Mutating an antibody Fv against an ArsR/SmtB family regulator

The target is a metalloregulator ArsR/SmtB family transcription factor from Hyphomicrobiales.

Target sequence: MQMIFEALSSPVRRKILAYVAHHEMNAGDIAARFDMSKPSISQHLQLLEHAGLVASEKRGKFVYYKQVPDTLASTLTGFVQDVCPIGGPIRRESAELARKAKAGEADKPAE

Starting Fv, with VH and VL each numbered sequentially: VH: QVQLVETGGGLVQPGGSLRLSCEASEITFSKYPLTWVRQAPGKGLEWVSLIFPDGLARLSDSLKGRFTVSRDNSKNTMNLEMNSLRAGDTAVYYCARGISRSGAILDVWGQGTTVTVSS VL: AIQLTQSPSSLSASVGDRVTITCQATHDVEHDLNWYQQKPGKAPKLLIYDADDLHTGVPSRFSGSGFGTTFTFTISSLQPEDIATYFCHQYYYKDPIFGPGTKVEIK

A model of the two together, with the target as the first chain:
């Protein structure tokens, strides 16, 4: 979780994720779309790979990167479930206490 | 066959403007990165600009602010707007098709159009 | 900024000779180097891409090799139609540049 949020903190890394969402690209392909050198793009890709957001495969002379399916979505969904008032543990606990209070007031023996 | 044709070259005074056009004969023009490369008389090749299918443009650092590249995929065209022209901009201007994604490998070239900047 | 040099700047050779041209980069460009041929009065033509890959339809007498900062372009047996200027071209760095060219002539 922490590594993923750190990886997402960079506008460059978020744009890289968009570029490799549906197609694999090598570092040179990606760098051509930025005003940056290939080594700088490679550093961003390494951070994304360490966070599990992209995977790489060497094919011939070049290393190709693509987004790891569903990792971003599952991590962000889990975060929302943990901290959001609608889907978080605190909201679920609050809803459970409300159900117990209603059951206790209206239908005690039916536990 | 993909065939690229440049037009719009000519004689212009220093400080003037020109618009170059590159037109492709194939409908797949929209899938390829496109590049302008120039060659001054008796000199080597100089990269000018790259434009991706989605319209993302890159220009040589020395030409930013004076030149603008654009494309119209529905017309199969790419354009180079050249402003504040100088004698050093005198060259043959080629358009070229890049192999997709990076656009760095220029596999098809036009015949070039000549721009002459003279006072 | 990255610079490319080519050696020799020009050469003359006989038909059938092996011709070798070197491209030197001031910075590591890995495999990101292409070779173009330009005949007099004509547009450039791609011969070799990614250091050593032969472009479709290019005769097999042309070849490339190298990695990093030193690249070699070879014509194994020079033909009369090979009279041209040959340019290396790096695309590792943001503003891709061409080498100064090597002019090849027949004796």
């Amino acid at each position: 979780m922490q590594m993923i949020f750190e990886a997402l903190s960079s506008p460059v890394r978020r744009k890289i994720l968009a570029y490799v969402a549906h197609h694999e690209m090598n570092a040179g392909d990606i760098a051509a779309r930025f005003d940056m050198s290939k080594p700088s793009i490679s550093q961003h890709l390494q951070l994304l790979e360490h966070a599990g957001l992209v995977a790489s495969e060497k094919r011939g002379k070049f290393v190709y990167y693509k987004q790891v399916p569903d990792t971003l979505a599952s991590t962000l969904t889990g975060f929302v479930q943990d901290v959001c008032p609608i889907g978080g543990p605190i909201r679920r606990e609050s809803a459970e206490l409300a159900r117990k209070a209603k059951a206790g007031e209206a239908d005690k023996p039916a536990e | 066959q993909v065939q690229l044709v440049e037009t719009g070259g000519g004689l212009v005074q220093p400080g003037g403007s020109l618009r170059l056009s590159c037109e492709a004969s194939e409908i797949t023009f929209s899938k390829y990165p496109l590049t302008w490369v120039r060659q001054a008389p008796g000199k080597g090749l100089e990269w000018v600009s790259l434009i991706f299918p989605d319209g993302l443009a890159r220009l040589s650092d020395s030409l930013k602010g004076r030149f603008t590249v654009s494309r119209d995929n529905s017309k199969n065209t790419m354009n180079l707007e050249m402003n504040s022209l100088r004698a050093g901009d005198t060259a043959v201007y080629y358009c070229a098709r890049g192999i997709s994604r990076s656009g760095a490998i220029l596999d098809v070239w036009g015949q070039g159009t000549t721009v002459t900047v003279s006072s | 900024a990255i610079q490319l040099t080519q050696s020799p700047s020009s050469l003359s050779a006989s038909v059938g000779d092996r011709v070798t041209i070197t491209c030197q980069a001031t910075h590591d460009v890995e495999h990101d180097l292409n070779w173009y041929q330009q005949k007099p009065g004509k547009a450039p033509k791609l011969l070799i891409y990614d250091a050593d890959d032969l472009h479709t339809g290019v005769p097999s007498r042309f070849s490339g090799s190298g990695f990093g900062t030193t690249f070699t372009f070879t014509i194994s047996s020079l033909q009369p139609e090979d009279i041209a200027t040959y340019f290396c071209h790096q695309y590792y760095y943001k503003d891709p540049i061409f080498g100064p060219g090597t002019k090849v002539e027949i004796k």

Every structure and outcome described here is a model's prediction, not an experimental result.

1. Mutating VH Ser102 to Tyr and VL Glu30 to Leu produces much looser predicted binding than the starting design, our first running best. Ser102, in CDR-H3, only grazes target Gly28, Asp29 and Ala32, while Glu30, in CDR-L1, forms a salt bridge with target Lys38. The mutant cannot be placed reliably on the target. Added bulk or the lost charge pairing could be responsible, and we keep neither mutation.

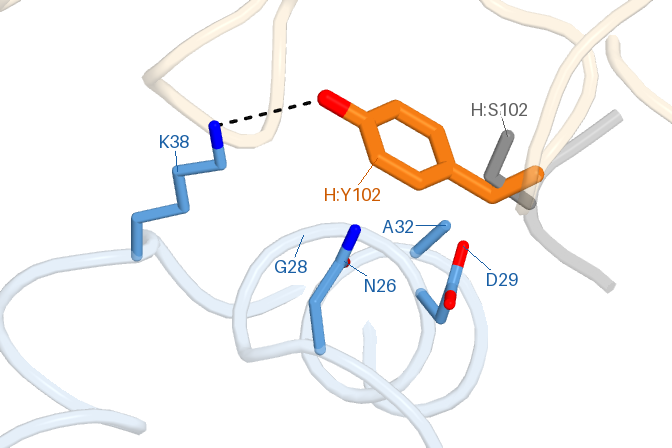
VH Ser102 to Tyr near target Gly28, Asp29 and Ala32, with the old side chain gray, the new one orange and target residues blue. In every panel, a dashed line is a polar contact in that particular model; the text goes by what most predictions agree on, which may be fewer bonds.

2. Following VH Arg58 to Leu, predicted affinity decreases relative to the running best. This CDR-H2 arginine hydrogen-bonds to the backbone of target Arg33 and Phe34 and lies against Phe34 and Asp35, where a helix gives way to a loop. Leucine's side chain cannot donate hydrogen bonds, which may be why the mutant has no dependable binding mode. Arg58 stays.

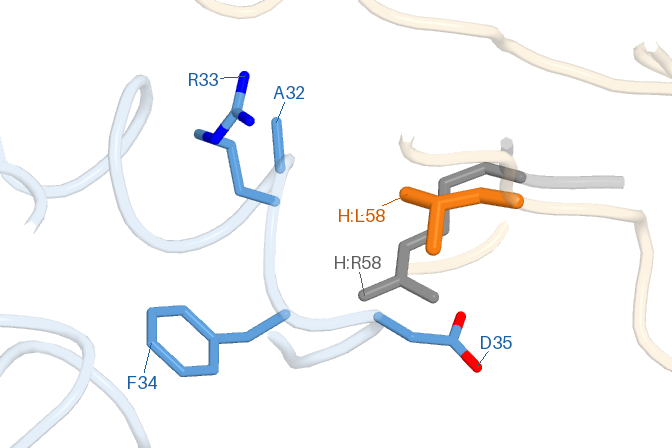
VH Arg58 to Leu beside target Ala32, Arg33, Phe34 and Asp35.

3. The next mutant combines VL Asp50 to Leu with VL Lys94 to Tyr, and the predicted verdict is strongly destabilizing for binding. Asp50, in CDR-L2, makes a backbone hydrogen bond to target Lys61 and rests against Phe62. Lys94, in CDR-L3, pairs with target Asp35. Two charges disappear together and the mutant's placement is uncertain, so we cannot divide the blame. Both mutations are dropped.

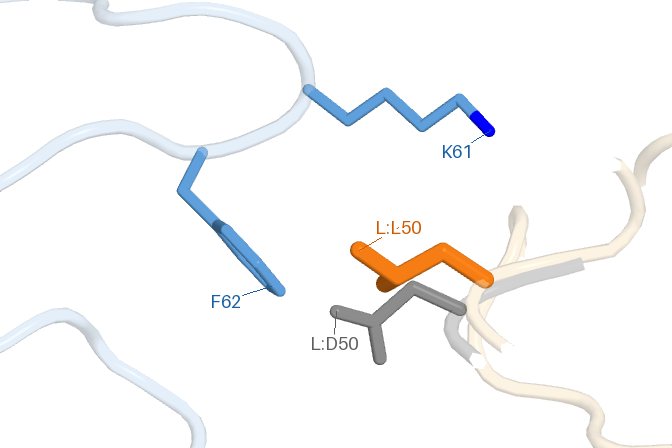
VL Asp50 to Leu beside target Lys61 and Phe62.

4. VL Tyr93 to Leu is probably indistinguishable from the running best in predicted affinity. The CDR-L3 tyrosine leans on target Ser37, whereas leucine finds no lasting partner. Elsewhere, VH Arg58 trades its packing on target Phe34 and Asp35 for a hydrogen bond to the Ala32 backbone. The ring seems dispensable, but with nothing gained we retain it.

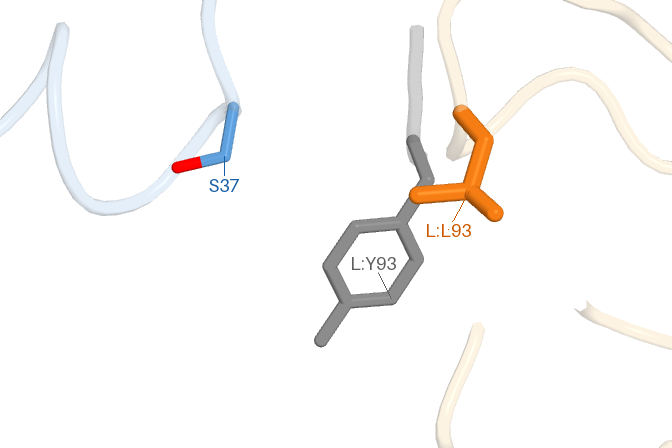
VL Tyr93 to Leu beside target Ser37.

5. Introduced into CDR-L3, VL Tyr92 to Ser gives an improved predicted affinity. Tyrosine lies against target Lys38 and Pro39. Serine gives up that packing, and its main chain now hydrogen-bonds to the main chain of Lys38. VH Arg101 also gains a backbone hydrogen bond to target Arg33, although VH Arg58 loses its bond to Phe34. Removing the ring plausibly lets the loop settle closer to the target helix. This mutant becomes the running best.

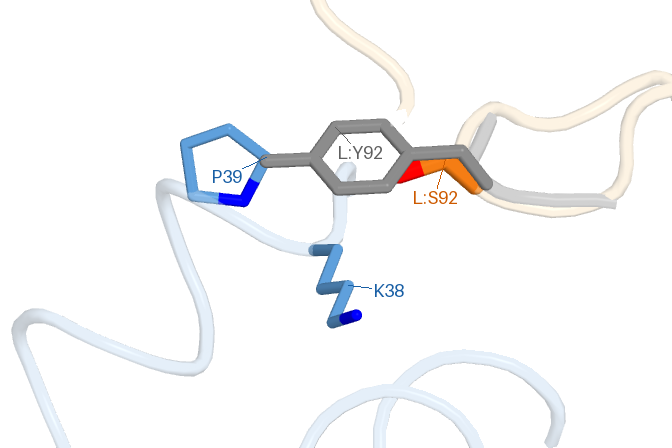
VL Tyr92 to Ser beside target Lys38 and Pro39.

6. The predicted outcome of VL Ser92 to Asp is a large loss of binding. Aspartate forms a salt bridge with target Lys38, but the main-chain hydrogen bond disappears, as does the bond from VH Arg58 to the target Arg33 backbone. Lys38 already has acidic partners in VL Glu30 and Asp32, so another may add little while disturbing the fit. We keep serine.

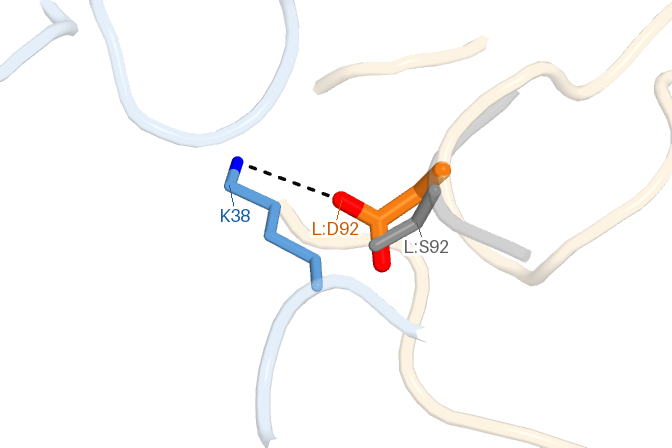
VL Ser92 to Asp beside target Lys38.

7. VL Glu30 to His together with VL Tyr49 to Phe produces looser predicted binding than the running best. Histidine only brushes target Lys38, where glutamate makes a salt bridge. Framework position 49 hardly reaches target Lys61 with either ring. The backbone hydrogen bonds from VH Arg101 and Ser102 to the target also go. The lost salt bridge is a reasonable suspect, though it is not tested alone, and neither mutation is kept.

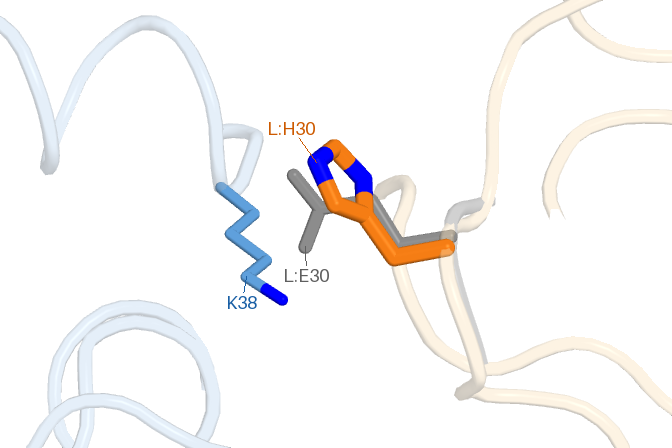
VL Glu30 to His beside target Lys38.

8. After VL His31 to Tyr, the expected affinity increases over the running best. Both side chains sit against target Lys61 and Phe62, so the contacts alone do not explain the gain. A larger ring may cover the lysine's aliphatic stem and the neighboring phenylalanine more fully. This CDR-L1 tyrosine joins VL Ser92 in the new running best.

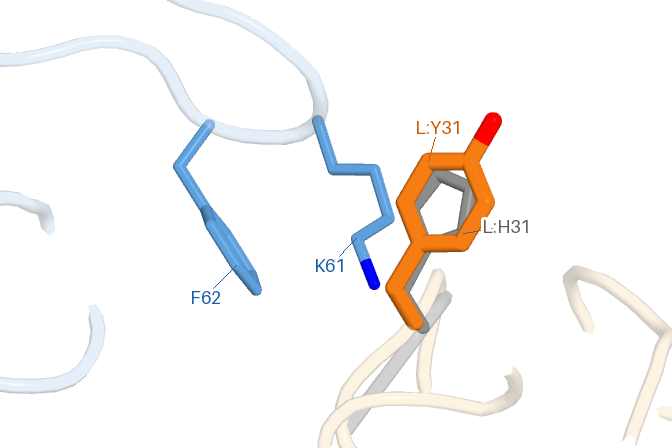
VL His31 to Tyr beside target Lys61 and Phe62.

9. Pairing VH Leu56 to Phe with VH Arg58 to Leu is predicted to destabilize binding greatly. Phenylalanine contacts target Arg33, as Leu56 does. Leu58 touches target Asp35 but loses the arginine's salt bridge to it, the hydrogen bond to the Arg33 backbone and the packing on Phe34. Leu58 alone was unfavorable in mutant 2, so it probably contributes here, while the share of Phe56 is unknown. We discard both.

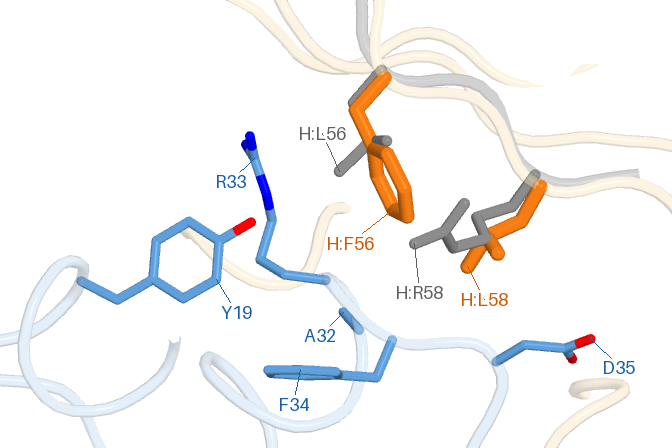
VH Arg58 to Leu and VH Leu56 to Phe near target Arg33, Phe34 and Asp35.

10. VH Arg58 to Asp is predicted to bind more loosely than the running best. The arginine's hydrogen bond, packing and salt bridge all vanish, leaving a negative charge close to target Asp35. Taken with the leucine mutants, this suggests that the site wants a long, positively charged hydrogen-bond donor. Arginine remains.

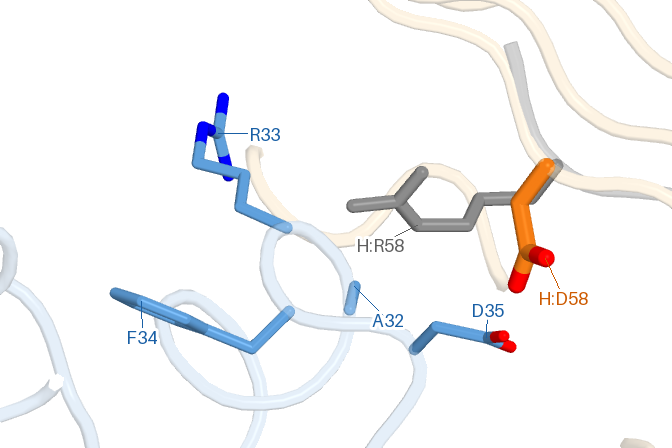
VH Arg58 to Asp beside target Arg33, Phe34 and Asp35.

11. Introduced into CDR-H2, VH Phe52 to Tyr leaves the modelled affinity severely compromised. Phenylalanine sits against target Ala32 and Arg33, while tyrosine keeps only Ala32. VH Asp54 gains a salt bridge with Arg33, but VH Arg101 and Ser102 lose their backbone hydrogen bonds to target Arg33 and Asp29. Even one added hydroxyl appears to upset the fit against this helix, so Phe52 stays.

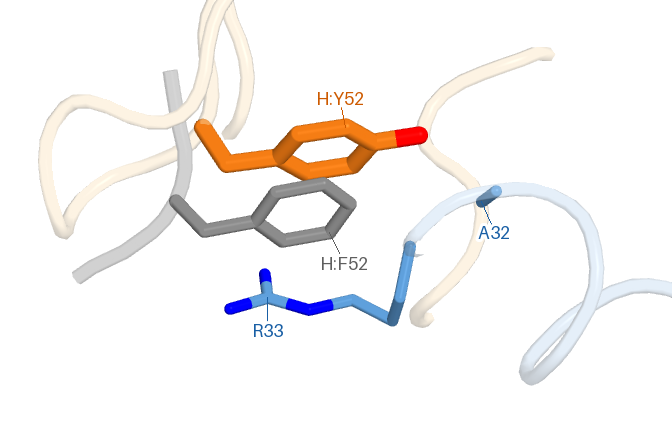
VH Phe52 to Tyr beside target Ala32 and Arg33.

12. The outcome of VH Arg101 to Leu with VL Tyr93 to Ile is a predicted gain in binding. In CDR-H3, Leu101 loses the arginine's contacts with target His23 but keeps the packing on Asp29 and the backbone hydrogen bond to Arg33. Ile93 touches target Ser37 and Pro39, as tyrosine does in the running best, and VL Lys94 now reaches target Met36. This mutant alone cannot tell us which mutation helps. Both enter the running best.

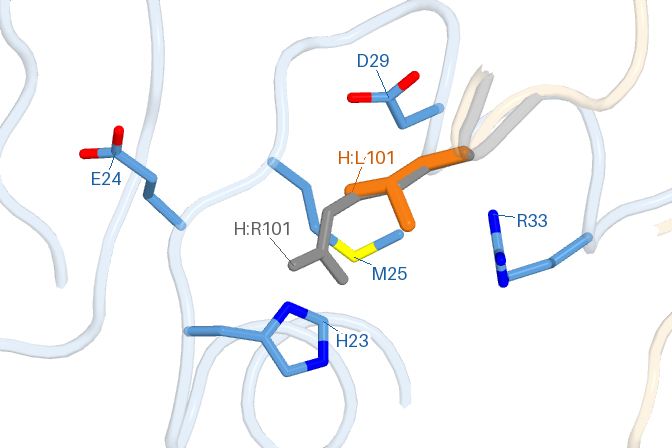
VH Arg101 to Leu near target His23, Asp29 and Arg33.

13. VH Leu56 to Tyr produces far looser computed binding than the running best. The tyrosine still contacts target Arg33, but nearby VH Arg58 loses both its hydrogen bond and its packing with target Phe34. An aromatic ring here may crowd its neighbor, an idea also compatible with mutant 9. We retain leucine.

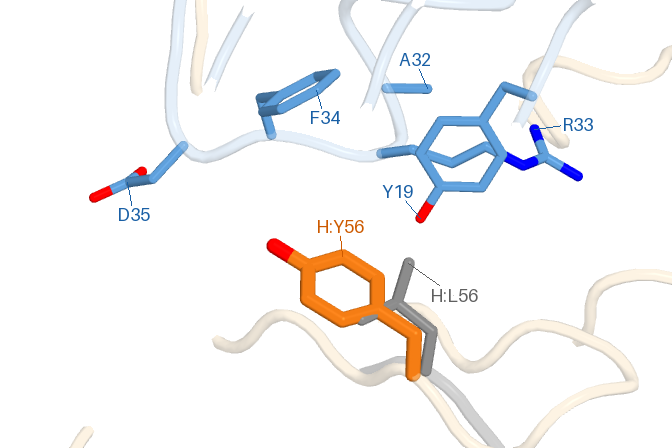
VH Leu56 to Tyr near target Arg33, Phe34 and Asp35.

14. With VL Asp52 to Trp, predicted affinity falls below that of the running best. The CDR-L2 aspartate forms a salt bridge with target Lys61, whereas tryptophan merely rests against it. Across the interface, VH Arg58 regains a hydrogen bond to the target Arg33 backbone but loses its salt bridge with Asp35. Extra nonpolar surface seems a poor exchange for charge pairing, and Asp52 stays.

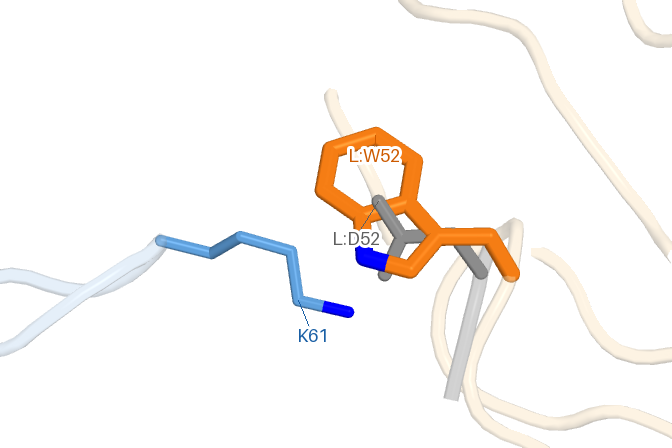
VL Asp52 to Trp beside target Lys61.

15. Reverting VL Ile93 to Tyr is predicted to be neutral for binding. Either residue contacts target Ser37 and Pro39, although VL Lys94 loses touch with target Met36 on reversion. Since position 93 makes so little difference, the gain in mutant 12 probably comes from VH Leu101. Perhaps it helps to remove a positive charge near target Arg33, though the contacts do not establish this. The running best keeps isoleucine.

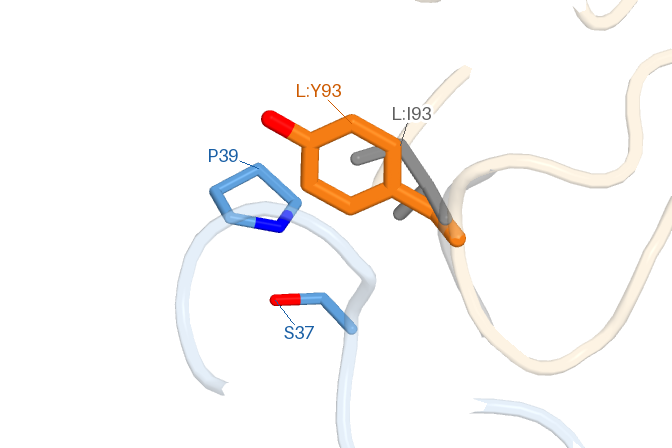
VL Ile93 to Tyr beside target Ser37 and Pro39.

16. VH Phe52 to Glu is expected to bind much more loosely than the running best. Glutamate forms a salt bridge with target Arg33 but gives up the ring's packing on Ala32 and Arg33. As with tyrosine here, the backbone hydrogen bond from VH position 101 to Arg33 is lost. Both mutants suggest that a wholly nonpolar side chain seats this helix better, so we keep phenylalanine.

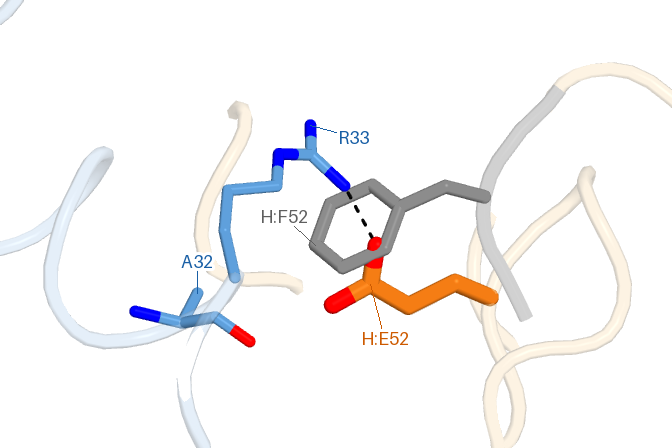
VH Phe52 to Glu beside target Ala32 and Arg33.

17. Introduced into CDR-H3, VH Ser102 to Met gives a sharply reduced predicted affinity. Methionine touches target Gly28, but serine's backbone hydrogen bond to Asp29 is lost, along with that from VH Leu101 to Arg33. A larger side chain probably pushes the loop off the helix, which would also fit the tyrosine in mutant 1. Serine stays.

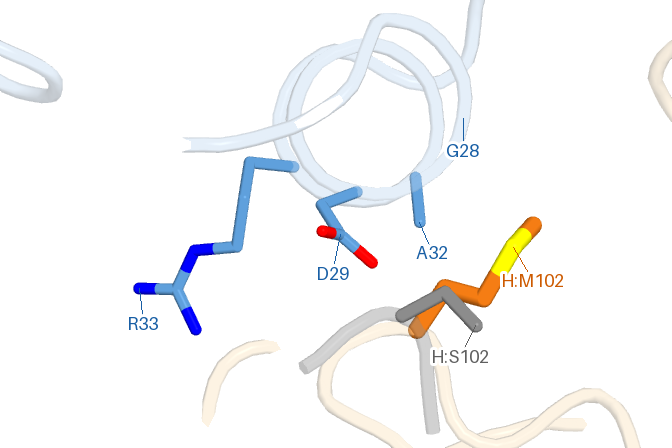
VH Ser102 to Met near target Gly28, Asp29, Ala32 and Arg33.

The best design overall is mutant 12, which carries VH Arg101 to Leu, VL His31 to Tyr, VL Tyr92 to Ser and VL Tyr93 to Ile. It is predicted to bind far better than the starting design, with a confidently modelled interface.

Final sequence: VH: QVQLVETGGGLVQPGGSLRLSCEASEITFSKYPLTWVRQAPGKGLEWVSLIFPDGLARLSDSLKGRFTVSRDNSKNTMNLEMNSLRAGDTAVYYCARGISLSGAILDVWGQGTTVTVSS VL: AIQLTQSPSSLSASVGDRVTITCQATHDVEYDLNWYQQKPGKAPKLLIYDADDLHTGVPSRFSGSGFGTTFTFTISSLQPEDIATYFCHQYSIKDPIFGPGTKVEIK

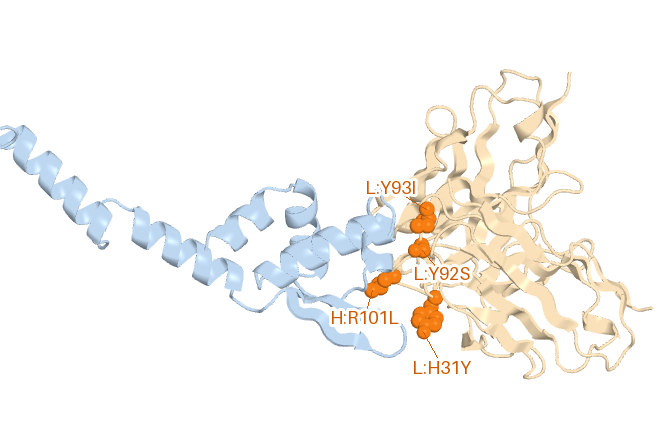
The final complex, with the target pale blue, the binder pale orange and side chains that differ from the start as orange spheres.

Against the target helix carrying Asp29, Ala32 and Arg33, the predictions favor a close fit: nonpolar Phe at VH 52, Leu at VH 56 and 101, and small Ser at VH 102. The following target loop, at Phe34 and Asp35, calls for Arg at VH 58, which supplies both backbone hydrogen bonds and a complementary charge. VH Lys64 and VL Lys94 also pair with Asp35, although neither is tested alone.

At target Lys38, the predictions favor small, uncharged Ser at VL 92, with VL Glu30 and Asp32 providing the salt bridges. Target Lys61 and Phe62 suit Tyr at VL 31 and an acidic CDR-L2, where Asp52 has the most direct support. VL 93 tolerates Tyr, Leu or Ile.

The predictions argue against added bulk at VH 56 and 102, polar groups at VH 52, and replacing existing salt bridges with nonpolar contacts. They also argue against new salt bridges, as at VH 52 and VL 92, that come at the cost of packing or backbone hydrogen bonds.